# Antibody Fv design against a Clostridium phage integrase family protein

Target, a phage integrase family protein from Clostridium (possibly a single domain): MKIRDWEKGVSSPIPFSKYEKFKETLIEYSDRNKERNLMLFILGRSTGYRLGDLVGLTIGQLKDALHDGYFSIQESKQYEQWKSTLSKNPNKKKPDKRDAPIGKNLEKYLKEYVKGKKRSDYAFPSTKDLDEHISQKAYSAILSEVGKSIGLKNISGHSLRKTYATKIYEESNKDLEQVRVAINHQSIEETKRYLGIKEKMKIDAALIADEDL

Starting Fv, with heavy chain (HC) and light chain (LC) each numbered sequentially: VH: EVQLQESGPSLVKPSQTLSLTCSVTGDSIAIFNFSWIRKFPGNKLEYMGYISYSGSTYYHPSLKSRISITRDTSKNQYYLQLNSVTTEDTATYYCARYRGTYWGQGTSVTVSS VL: DIVLTQSPATLSVTPGDSVSLSCRASQSIYQLLHWYQQKSHESPRLLIKYAKKLASGIPSRFSGSGSGTDFTLSINSVETEDFGMYFCQQVDDLPFTFGGGTKLEIK

In silico complex, binder last:
């Protein structure tokens, strides 16, 4: 049974069967920037933070997260939404920071990455100017080109967060509530649309009902 | 700067084990994958196998019964063992970054009596 | 195993000529093809990654094209240092196989 491709212009997750190929291709594509590009890839894929909340991190923040055992980041999308409503709802509660625990594999990458770097440095510097970080657009373009080279459509910066969500879905025995909580969605329906699984769920239900007729 | 350097014997007798070392500088073998590739007389290249960042291995099916790739992450080195060599194993042996984006200088190994 | 067939086996040219070398894969490998140059007694030198991307430090007279099964390495205005062996390698599926090579030699 074929699952319909993602719509054009909508980011797709990296398929599990292509994950290692994508990661290795990203490393080889990146030349001198392979450490930066790999670390950002791993971080986005393992924590589910949006690229906009990752690209501006400092080495100090990575080192602090390593010491603490988790990242704690104020997610800018929720923060700006809250801020924009203050004139109408001045007593609305500021969104909490989201915590993302660090597992053993992420710890290994982070420990190697921070060696010999100053706390004040950007974790993901621009190639042209070490006093600036890589832009979301620049990194998203890198991911898109890597995806194209291995036959994947619609890969962008959002693909990392979608891959995170999709892995939780598949590894949690299809637990949509766990995914909803992990990516801070308001409803299961929002999560189903985000994962792109609504049509697959209908097909699967029909196949199950067809069984043993 | 990433550098790969092979070391080991240049002459091995038939039926013996060929053992080579690759010393890696610049990249961690605990983060990146590394491979062994050989070039036969007559310019045929063969991808022998690799060891991954996690320590798992892949071996070319034709070598599977005779090959072992291992590593020592504390030394940032990985190793090739090829058992029961014959004259057909005479080749230049290269260590390389996974698919071959970086290559060592190569070490020529002759298998003869 | 994915088989790569390189043609021609030998190409004799004069410096200044422009040339094209062919590599054909036995199945689609998308853009997952590398090109290497190897001169006598040297290690392979990566020229082109992923069919089209010029590797770091490689002169712009080298270029690559193709996708799927048919790939081409082009050298615009061959220079004397370009003579040697050229190999393609597929990097799609293990084992990452190589073509048989094309020898570029002085006429």
């Amino acid at each position: 049974m074929k699952i319909r491709d993602w719509e054009k212009g909508v980011s797709s997750p990296i398929p599990f069967s292509k994950y290692e190929k994508f990661k290795e291709t990203l490393i080889e594509y990146s030349d001198r920037n392979k450490e930066r590009n790999l670390m950002l890839f791993i971080l986005g894929r393992s924590t589910g933070y949006r690229l906009g909340d990752l690209v501006g991190l400092t080495i100090g923040q990575l080192k602090d997260a390593l010491h603490d055992g988790y990242f704690s980041i104020q997610e800018s999308k929720q923060y700006e939404q809250w801020k924009s409503t203050l004139s109408k709802n001045p007593n609305k509660k500021k969104p909490d920071k989201r915590d993302a625990p660090i597992g053993k594999n992420l710890e290994k990458y982070l420990k190697e990455y921070v060696k010999g770097k100053k706390r004040s440095d950007y974790a993901f510097p621009s190639t042209k100017d070490l006093d600036e970080h890589i832009s979301q657009k620049a990194y998203s373009a890198i991911l898109s080109e890597v995806g194209k080279s291995i036959g994947l459509k619609n890969i962008s910066g959002h693909s990392l967060r979608k891959t995170y969500a999709t892995k939780i879905y598949e590894e949690s025995n299809k637990d949509l509530e766990q995914v909803r909580v992990a990516i801070n969605h308001q409803s299961i329906e929002e999560t189903k649309r985000y994962l792109g699984i609504k049509e697959k769920m209908k097909i699967d239900a029909a196949l199950i009902a067809d069984e043993d007729l | 700067e990433v550098q790969l350097q092979e070391s080991g014997p240049s002459l091995v007798k038939p039926s013996q084990t060929l053992s080579l070392t690759c010393s890696v500088t610049g990249d961690s073998i605990a983060i990146f994958n590394f491979s062994w590739i050989r070039k036969f007389p007559g310019n045929k290249l063969e991808y022998m196998g690799y060891i991954s960042y996690s320590g798992s291995t892949y071996y070319h099916p034709s070598l599977k019964s005779r090959i072992s790739i291992t590593r020592d992450t504390s030394k940032n080195q990985y190793y090739l063992q090829l058992n029961s060599v014959t004259t057909e194993d005479t080749a230049t042996y290269y260590c390389a970054r996974y698919r071959g984006t970086y290559w060592g200088q190569g070490t020529s190994v002759t298998v003869s009596s | 195993d994915i088989v790569l067939t390189q043609s021609p086996a030998t190409l004799s040219v004069t410096p200044g000529d422009s040339v094209s070398l062919s590599c054909r894969a036995s199945q689609s490998i998308y853009q997952l093809l590398h090109w290497y140059q190897q001169k006598s007694h040297e290690s392979p030198r990566l020229l082109i990654k992923y069919a089209k991307k010029l590797a770091s430090g490689i002169p712009s007279r080298f270029s690559g094209s193709g996708s799927g099964t048919d790939f081409t390495l082009s050298i615009n205005s061959v220079e004397t240092e370009d003579f040697g062996m050229y190999f393609c390698q597929q990097v799609d599926d293990l084992p990452f196989t190589f073509g048989g090579g094309t020898k570029l030699e002085i006429k």

All structures here are predicted, and every binding outcome is computed from them rather than measured.

## 1. HC Y98->R

Taken alone, HC Y98->R is expected to bind about as tightly as the template, here the starting design. In CDR-H3, the tyrosine rests against target E24. Arginine keeps that contact and adds a salt bridge, and HC R99 also pairs with E24. The cost of desolvating these charges may cancel their attraction. The template stays.

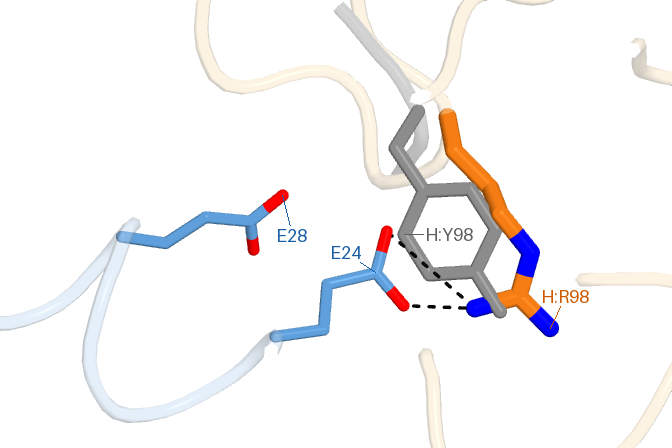
HC Y98->R with target E24 and E28, showing the old side chain in gray, the new in orange and target residues in blue. Here and below, any dashes link polar atoms that lie close in one sampled model; the discussion ignores those that don't recur across predictions.

## 2. LC K53->E/LC D92->E

The predicted verdict on LC K53->E/LC D92->E is a severely impaired binder. Position 53 still touches target Y29, and position 92 keeps its bonds to target K21. However, salt bridges from LC K49 to target D31 and HC R97 to target E28 disappear. A new acid near this acidic patch could be responsible, though neither replacement is isolated. Both are dropped.

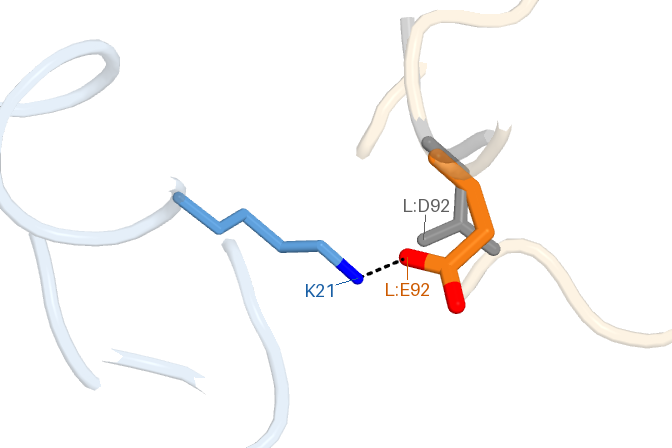
LC D92->E with target K21.

## 3. HC D27->P/HC R99->K

Against the template, HC D27->P/HC R99->K is predicted to be a poorer binder. Proline in CDR-H1 touches target K34 but cannot form aspartate's salt bridge. Lysine stays against target E28 with a backbone hydrogen bond, but loses arginine's salt bridge there and its hydrogen bond to target T25. Either replacement could carry the cost, and neither is kept.

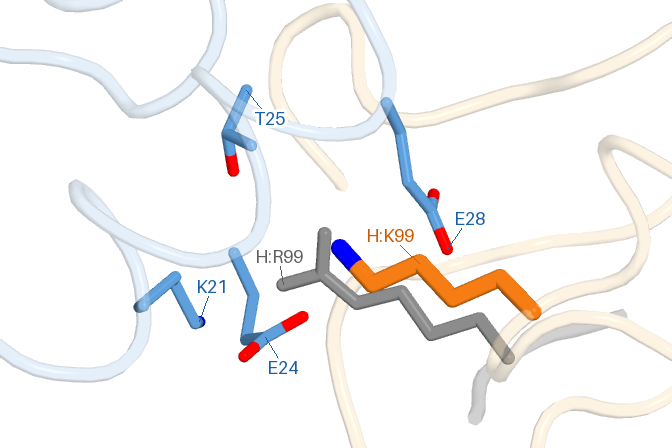
HC R99->K with target K21, E24, T25 and E28.

## 4. LC K53->P

LC K53->P leaves the modelled interaction about where it was. The CDR-L2 lysine lies against target Y29, whereas proline makes no lasting contact with the target. This suggests that the lysine contributes little. The template is unchanged.

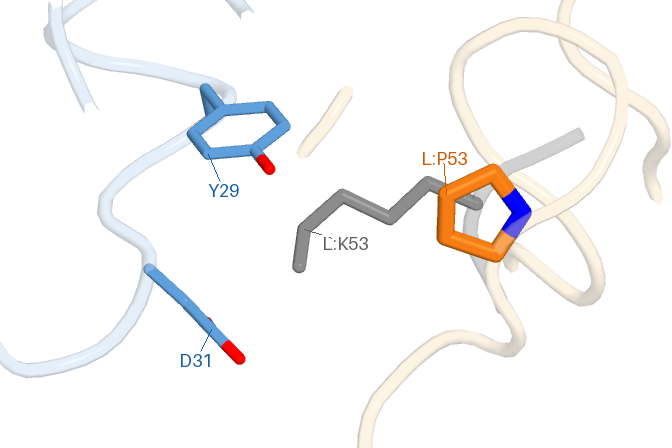
LC K53->P with target Y29 and D31.

## 5. LC D92->Y

On its own, LC D92->Y is predicted to bind less tightly than the template. This CDR-L3 position keeps its backbone hydrogen bond to target K21, but trades a salt bridge for a ring lying against the lysine. That contact apparently cannot make up for the lost charge pairing, so aspartate stays.

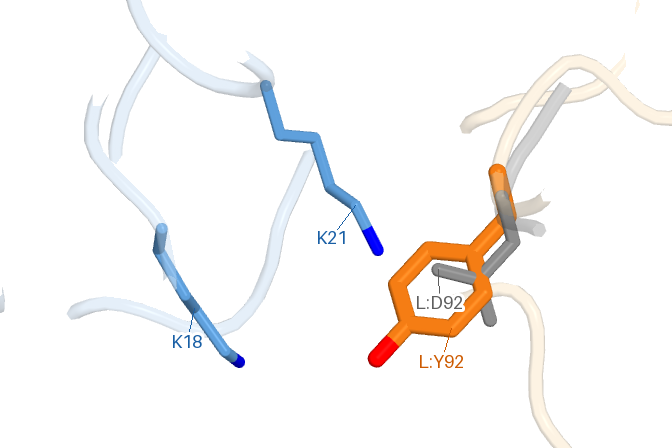
LC D92->Y with target K18 and K21.

## 6. LC Q31->E

For LC Q31->E, the computed verdict is a roughly equivalent binder. The CDR-L1 glutamine sits against target S149, and their backbones share a hydrogen bond. Glutamate only grazes S149, and HC R97 loses its salt bridge to target E28. These contacts seem to be dispensable here, but the candidate offers no gain and is set aside.

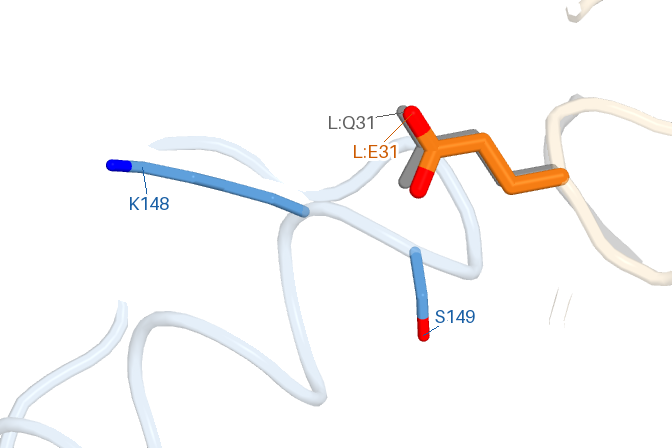
LC Q31->E with target K148 and S149.

## 7. HC D27->E

Compared with the template, HC D27->E is predicted to bind more poorly. Glutamate keeps the salt bridge to target K34 and no longer sits close to the like charge of target E35. Meanwhile, HC R97 loses target E28 and lies near the positive K34. The longer side chain may disturb its surroundings, but candidate 6 tolerates the same lost bridge, so the cause is unclear. Aspartate stays.

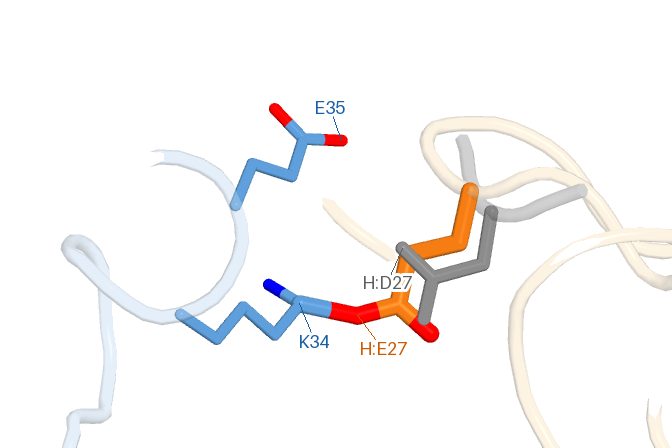
HC D27->E with target K34 and E35.

## 8. HC R99->Y/HC T101->H

HC R99->Y/HC T101->H makes little difference to the predicted interaction. Tyrosine gives up arginine's bonds to target T25 and E28 and lies across E24 and E28, while histidine touches E28 as threonine does. LC Y50 also loses its hydrogen bond to E28. Ring contacts may offset the polar losses. The template stands.

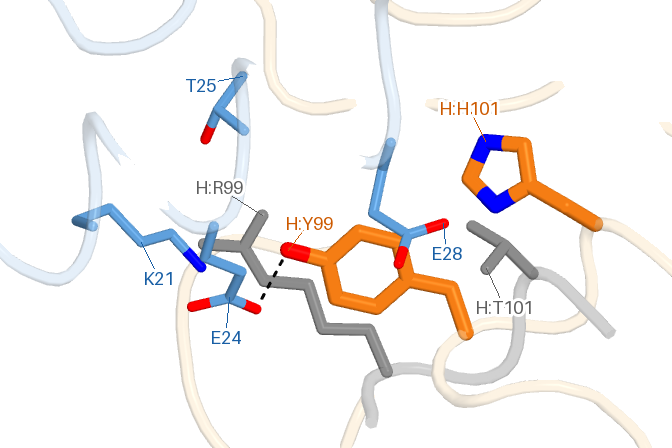
HC R99->Y/HC T101->H with target K21, E24, T25 and E28.

## 9. HC R99->K/LC Y30->A

Taken as a pair, HC R99->K/LC Y30->A is expected to bind far less tightly than the template. The complex cannot be modelled reliably, so the new contacts are unknown. In the template, HC R99 engages target T25 and E28, and the LC Y30 ring covers target I150 and G151. Candidate 3 still docks with HC K99, which casts suspicion on removing the ring without proving it. Both replacements are discarded.

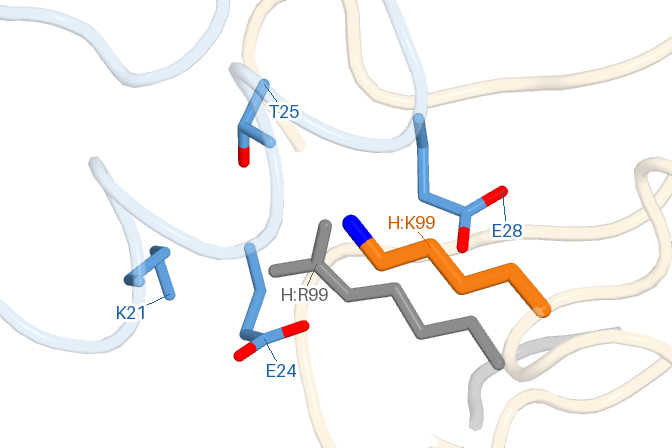
HC R99->K with target K21, E24, T25 and E28.

## 10. HC F32->Y

The predicted verdict on HC F32->Y is an improved binder. Both rings nestle against target I27, K34 and L38, so the contacts alone do not explain the gain. Tyrosine's hydroxyl may suit the polar edge of this otherwise hydrophobic spot. This candidate becomes the template.

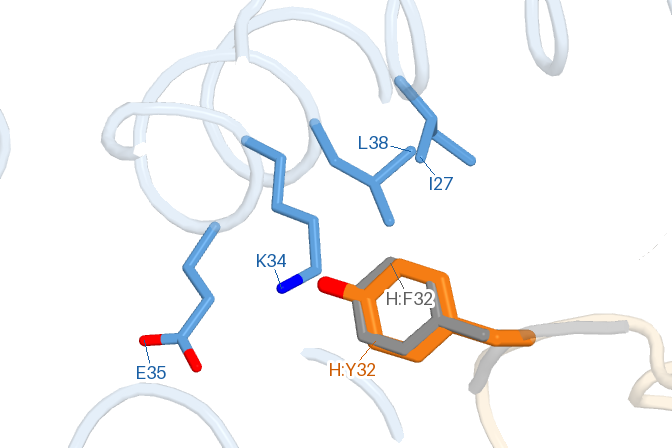
HC F32->Y with target I27, K34, E35 and L38.

## 11. HC N33->S

Against the new template, HC N33->S is predicted to be a better binder. Asparagine hydrogen-bonds to target E24, which the shorter serine only brushes, and LC H34 gains a hydrogen bond to target E28. A smaller residue may let the antibody settle better against the helix bearing both glutamates. S33 joins Y32 in the template.

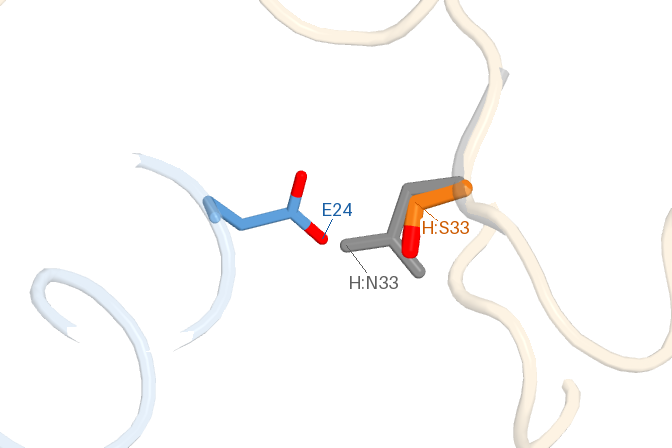
HC N33->S with target E24.

## 12. HC D27->Q/LC Y50->R

HC D27->Q/LC Y50->R leaves the computed interaction essentially level. Glutamine loses the salt bridge to target K34 but also removes the like charge beside target E35. Arginine gives up tyrosine's contact with target T25, lies against E28 and Y29, and hydrogen-bonds to the E28 backbone. The two replacements may each be harmless or may offset each other. Neither is carried forward.

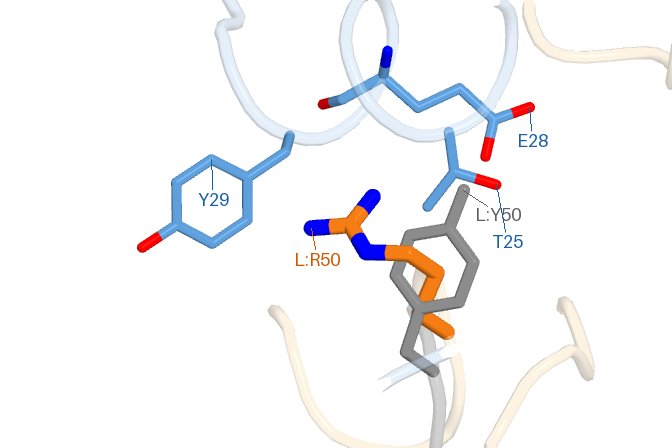
LC Y50->R with target T25, E28 and Y29.

## 13. HC R99->Q

By itself, HC R99->Q is predicted to bind about as tightly as the template. Glutamine loses arginine's bonds to target T25 and E28 and makes only glancing contact with E28. LC H34 and LC Y50 also lose their hydrogen bonds to E28. New salt bridges, from HC R97 to E28 and LC K53 to target D31, may compensate. Arginine is retained but looks replaceable.

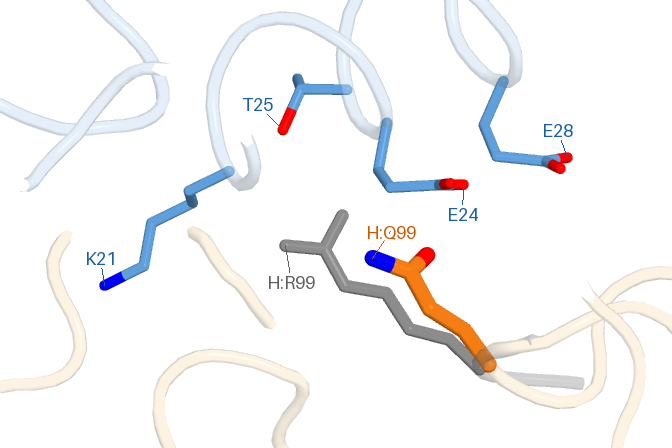
HC R99->Q with target K21, E24, T25 and E28.

## 14. HC D27->Y/HC S33->V

For HC D27->Y/HC S33->V, the modelled verdict is a greatly impaired binder. Tyrosine rests on target K34 without a salt bridge, and valine, like serine, hardly reaches target E24. HC Y32 loses contact with K34, and LC H34 loses its bond to target E28. Added bulk may distort CDR-H1, though the blame cannot be divided between the replacements. Both are rejected.

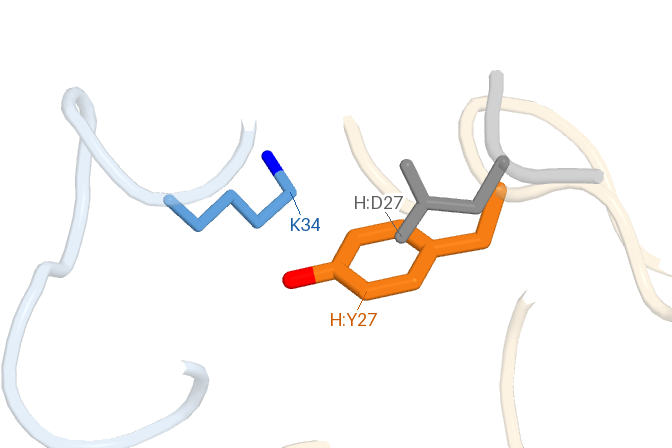
HC D27->Y with target K34.

## 15. HC Y32->M

Relative to the template, HC Y32->M is predicted to be a much poorer binder. No dependable bound arrangement emerges, so methionine's contacts are unknown. Since phenylalanine and tyrosine both fit against target I27, K34 and L38, the spot probably needs a broad, rigid ring rather than hydrophobicity alone. Y32 stays.

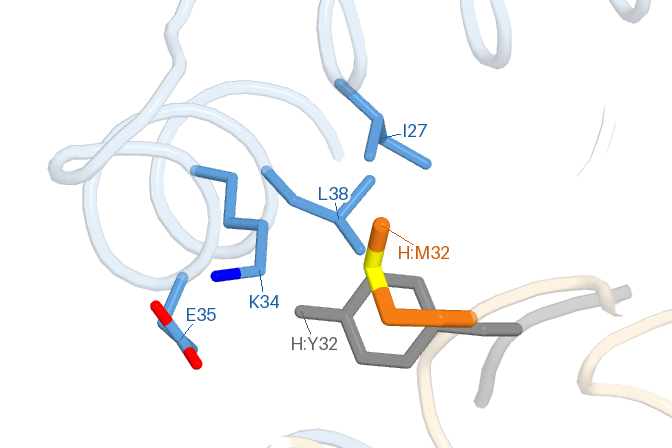
HC Y32->M with target I27, K34, E35 and L38.

## 16. LC Y50->F/LC K53->I

LC Y50->F/LC K53->I strengthens the predicted interaction. Phenylalanine loses the hydrogen bond to target E28, but keeps the contacts with T25 and E28 and extends to Y29. Isoleucine takes lysine's place against Y29. A more hydrophobic CDR-L2 plausibly suits that aromatic ring, although neither replacement can be credited separately. The pair enters the template.

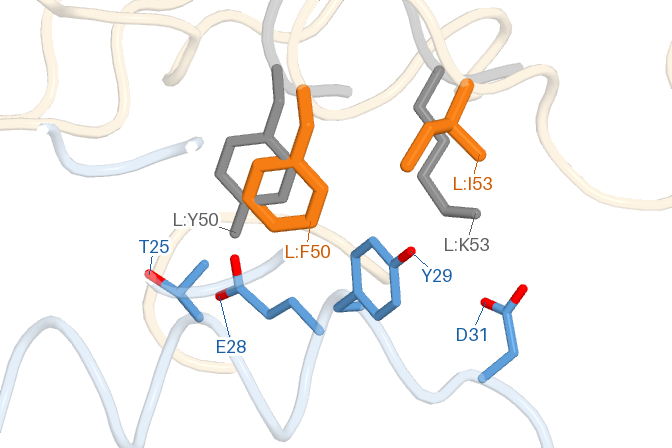
LC Y50->F/LC K53->I with target T25, E28, Y29 and D31.

## The final design

The best design overall is candidate 16, carrying HC F32->Y/HC N33->S/LC Y50->F/LC K53->I. It is predicted to bind far better than the starting Fv, with a confidently modelled interface.

Final sequences: VH: EVQLQESGPSLVKPSQTLSLTCSVTGDSIAIYSFSWIRKFPGNKLEYMGYISYSGSTYYHPSLKSRISITRDTSKNQYYLQLNSVTTEDTATYYCARYRGTYWGQGTSVTVSS VL: DIVLTQSPATLSVTPGDSVSLSCRASQSIYQLLHWYQQKSHESPRLLIKFAKILASGIPSRFSGSGSGTDFTLSINSVETEDFGMYFCQQVDDLPFTFGGGTKLEIK

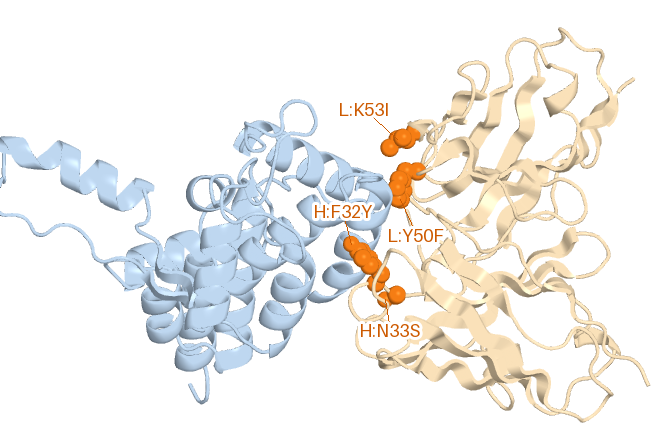
The whole final complex, with the target in pale blue, the binder in pale orange and side chains that differ from the start as orange spheres.

## What this target wants

The predictions favor an aromatic ring at HC 32 against target I27, K34 and L38, with tyrosine ahead of phenylalanine and methionine far behind. Next door, they favor serine over asparagine at HC 33. Over target T25, E28 and Y29, they prefer the hydrophobic pair LC F50 and I53. LC Y30 is probably worth keeping against target I150 and G151, although its removal is never tested alone.

Charge appears to matter selectively. The models favor aspartate at LC 92, pairing with target K21 alongside LC D93. At HC 27, beside target K34, nothing tried improves on aspartate. HC R97, Y98 and R99 face target E24 and E28, yet adding a positive charge at 98 or removing one at 99 changes little. HC I31 against target K108, Y109 and E112, and HC Y53 against target E20 and K23, persist in the final interface but are untested.

The predictions argue against methionine at HC 32, tyrosine at LC 92 and glutamate at HC 27. They also disfavor, though only as pairs, glutamates at LC 53 and 92, proline at HC 27 or alanine at LC 30 combined with lysine at HC 99, and added bulk at HC 27 and 33. Across these candidates, the predicted gains come from well-fitting rings and side chains of suitable size rather than from extra salt bridges.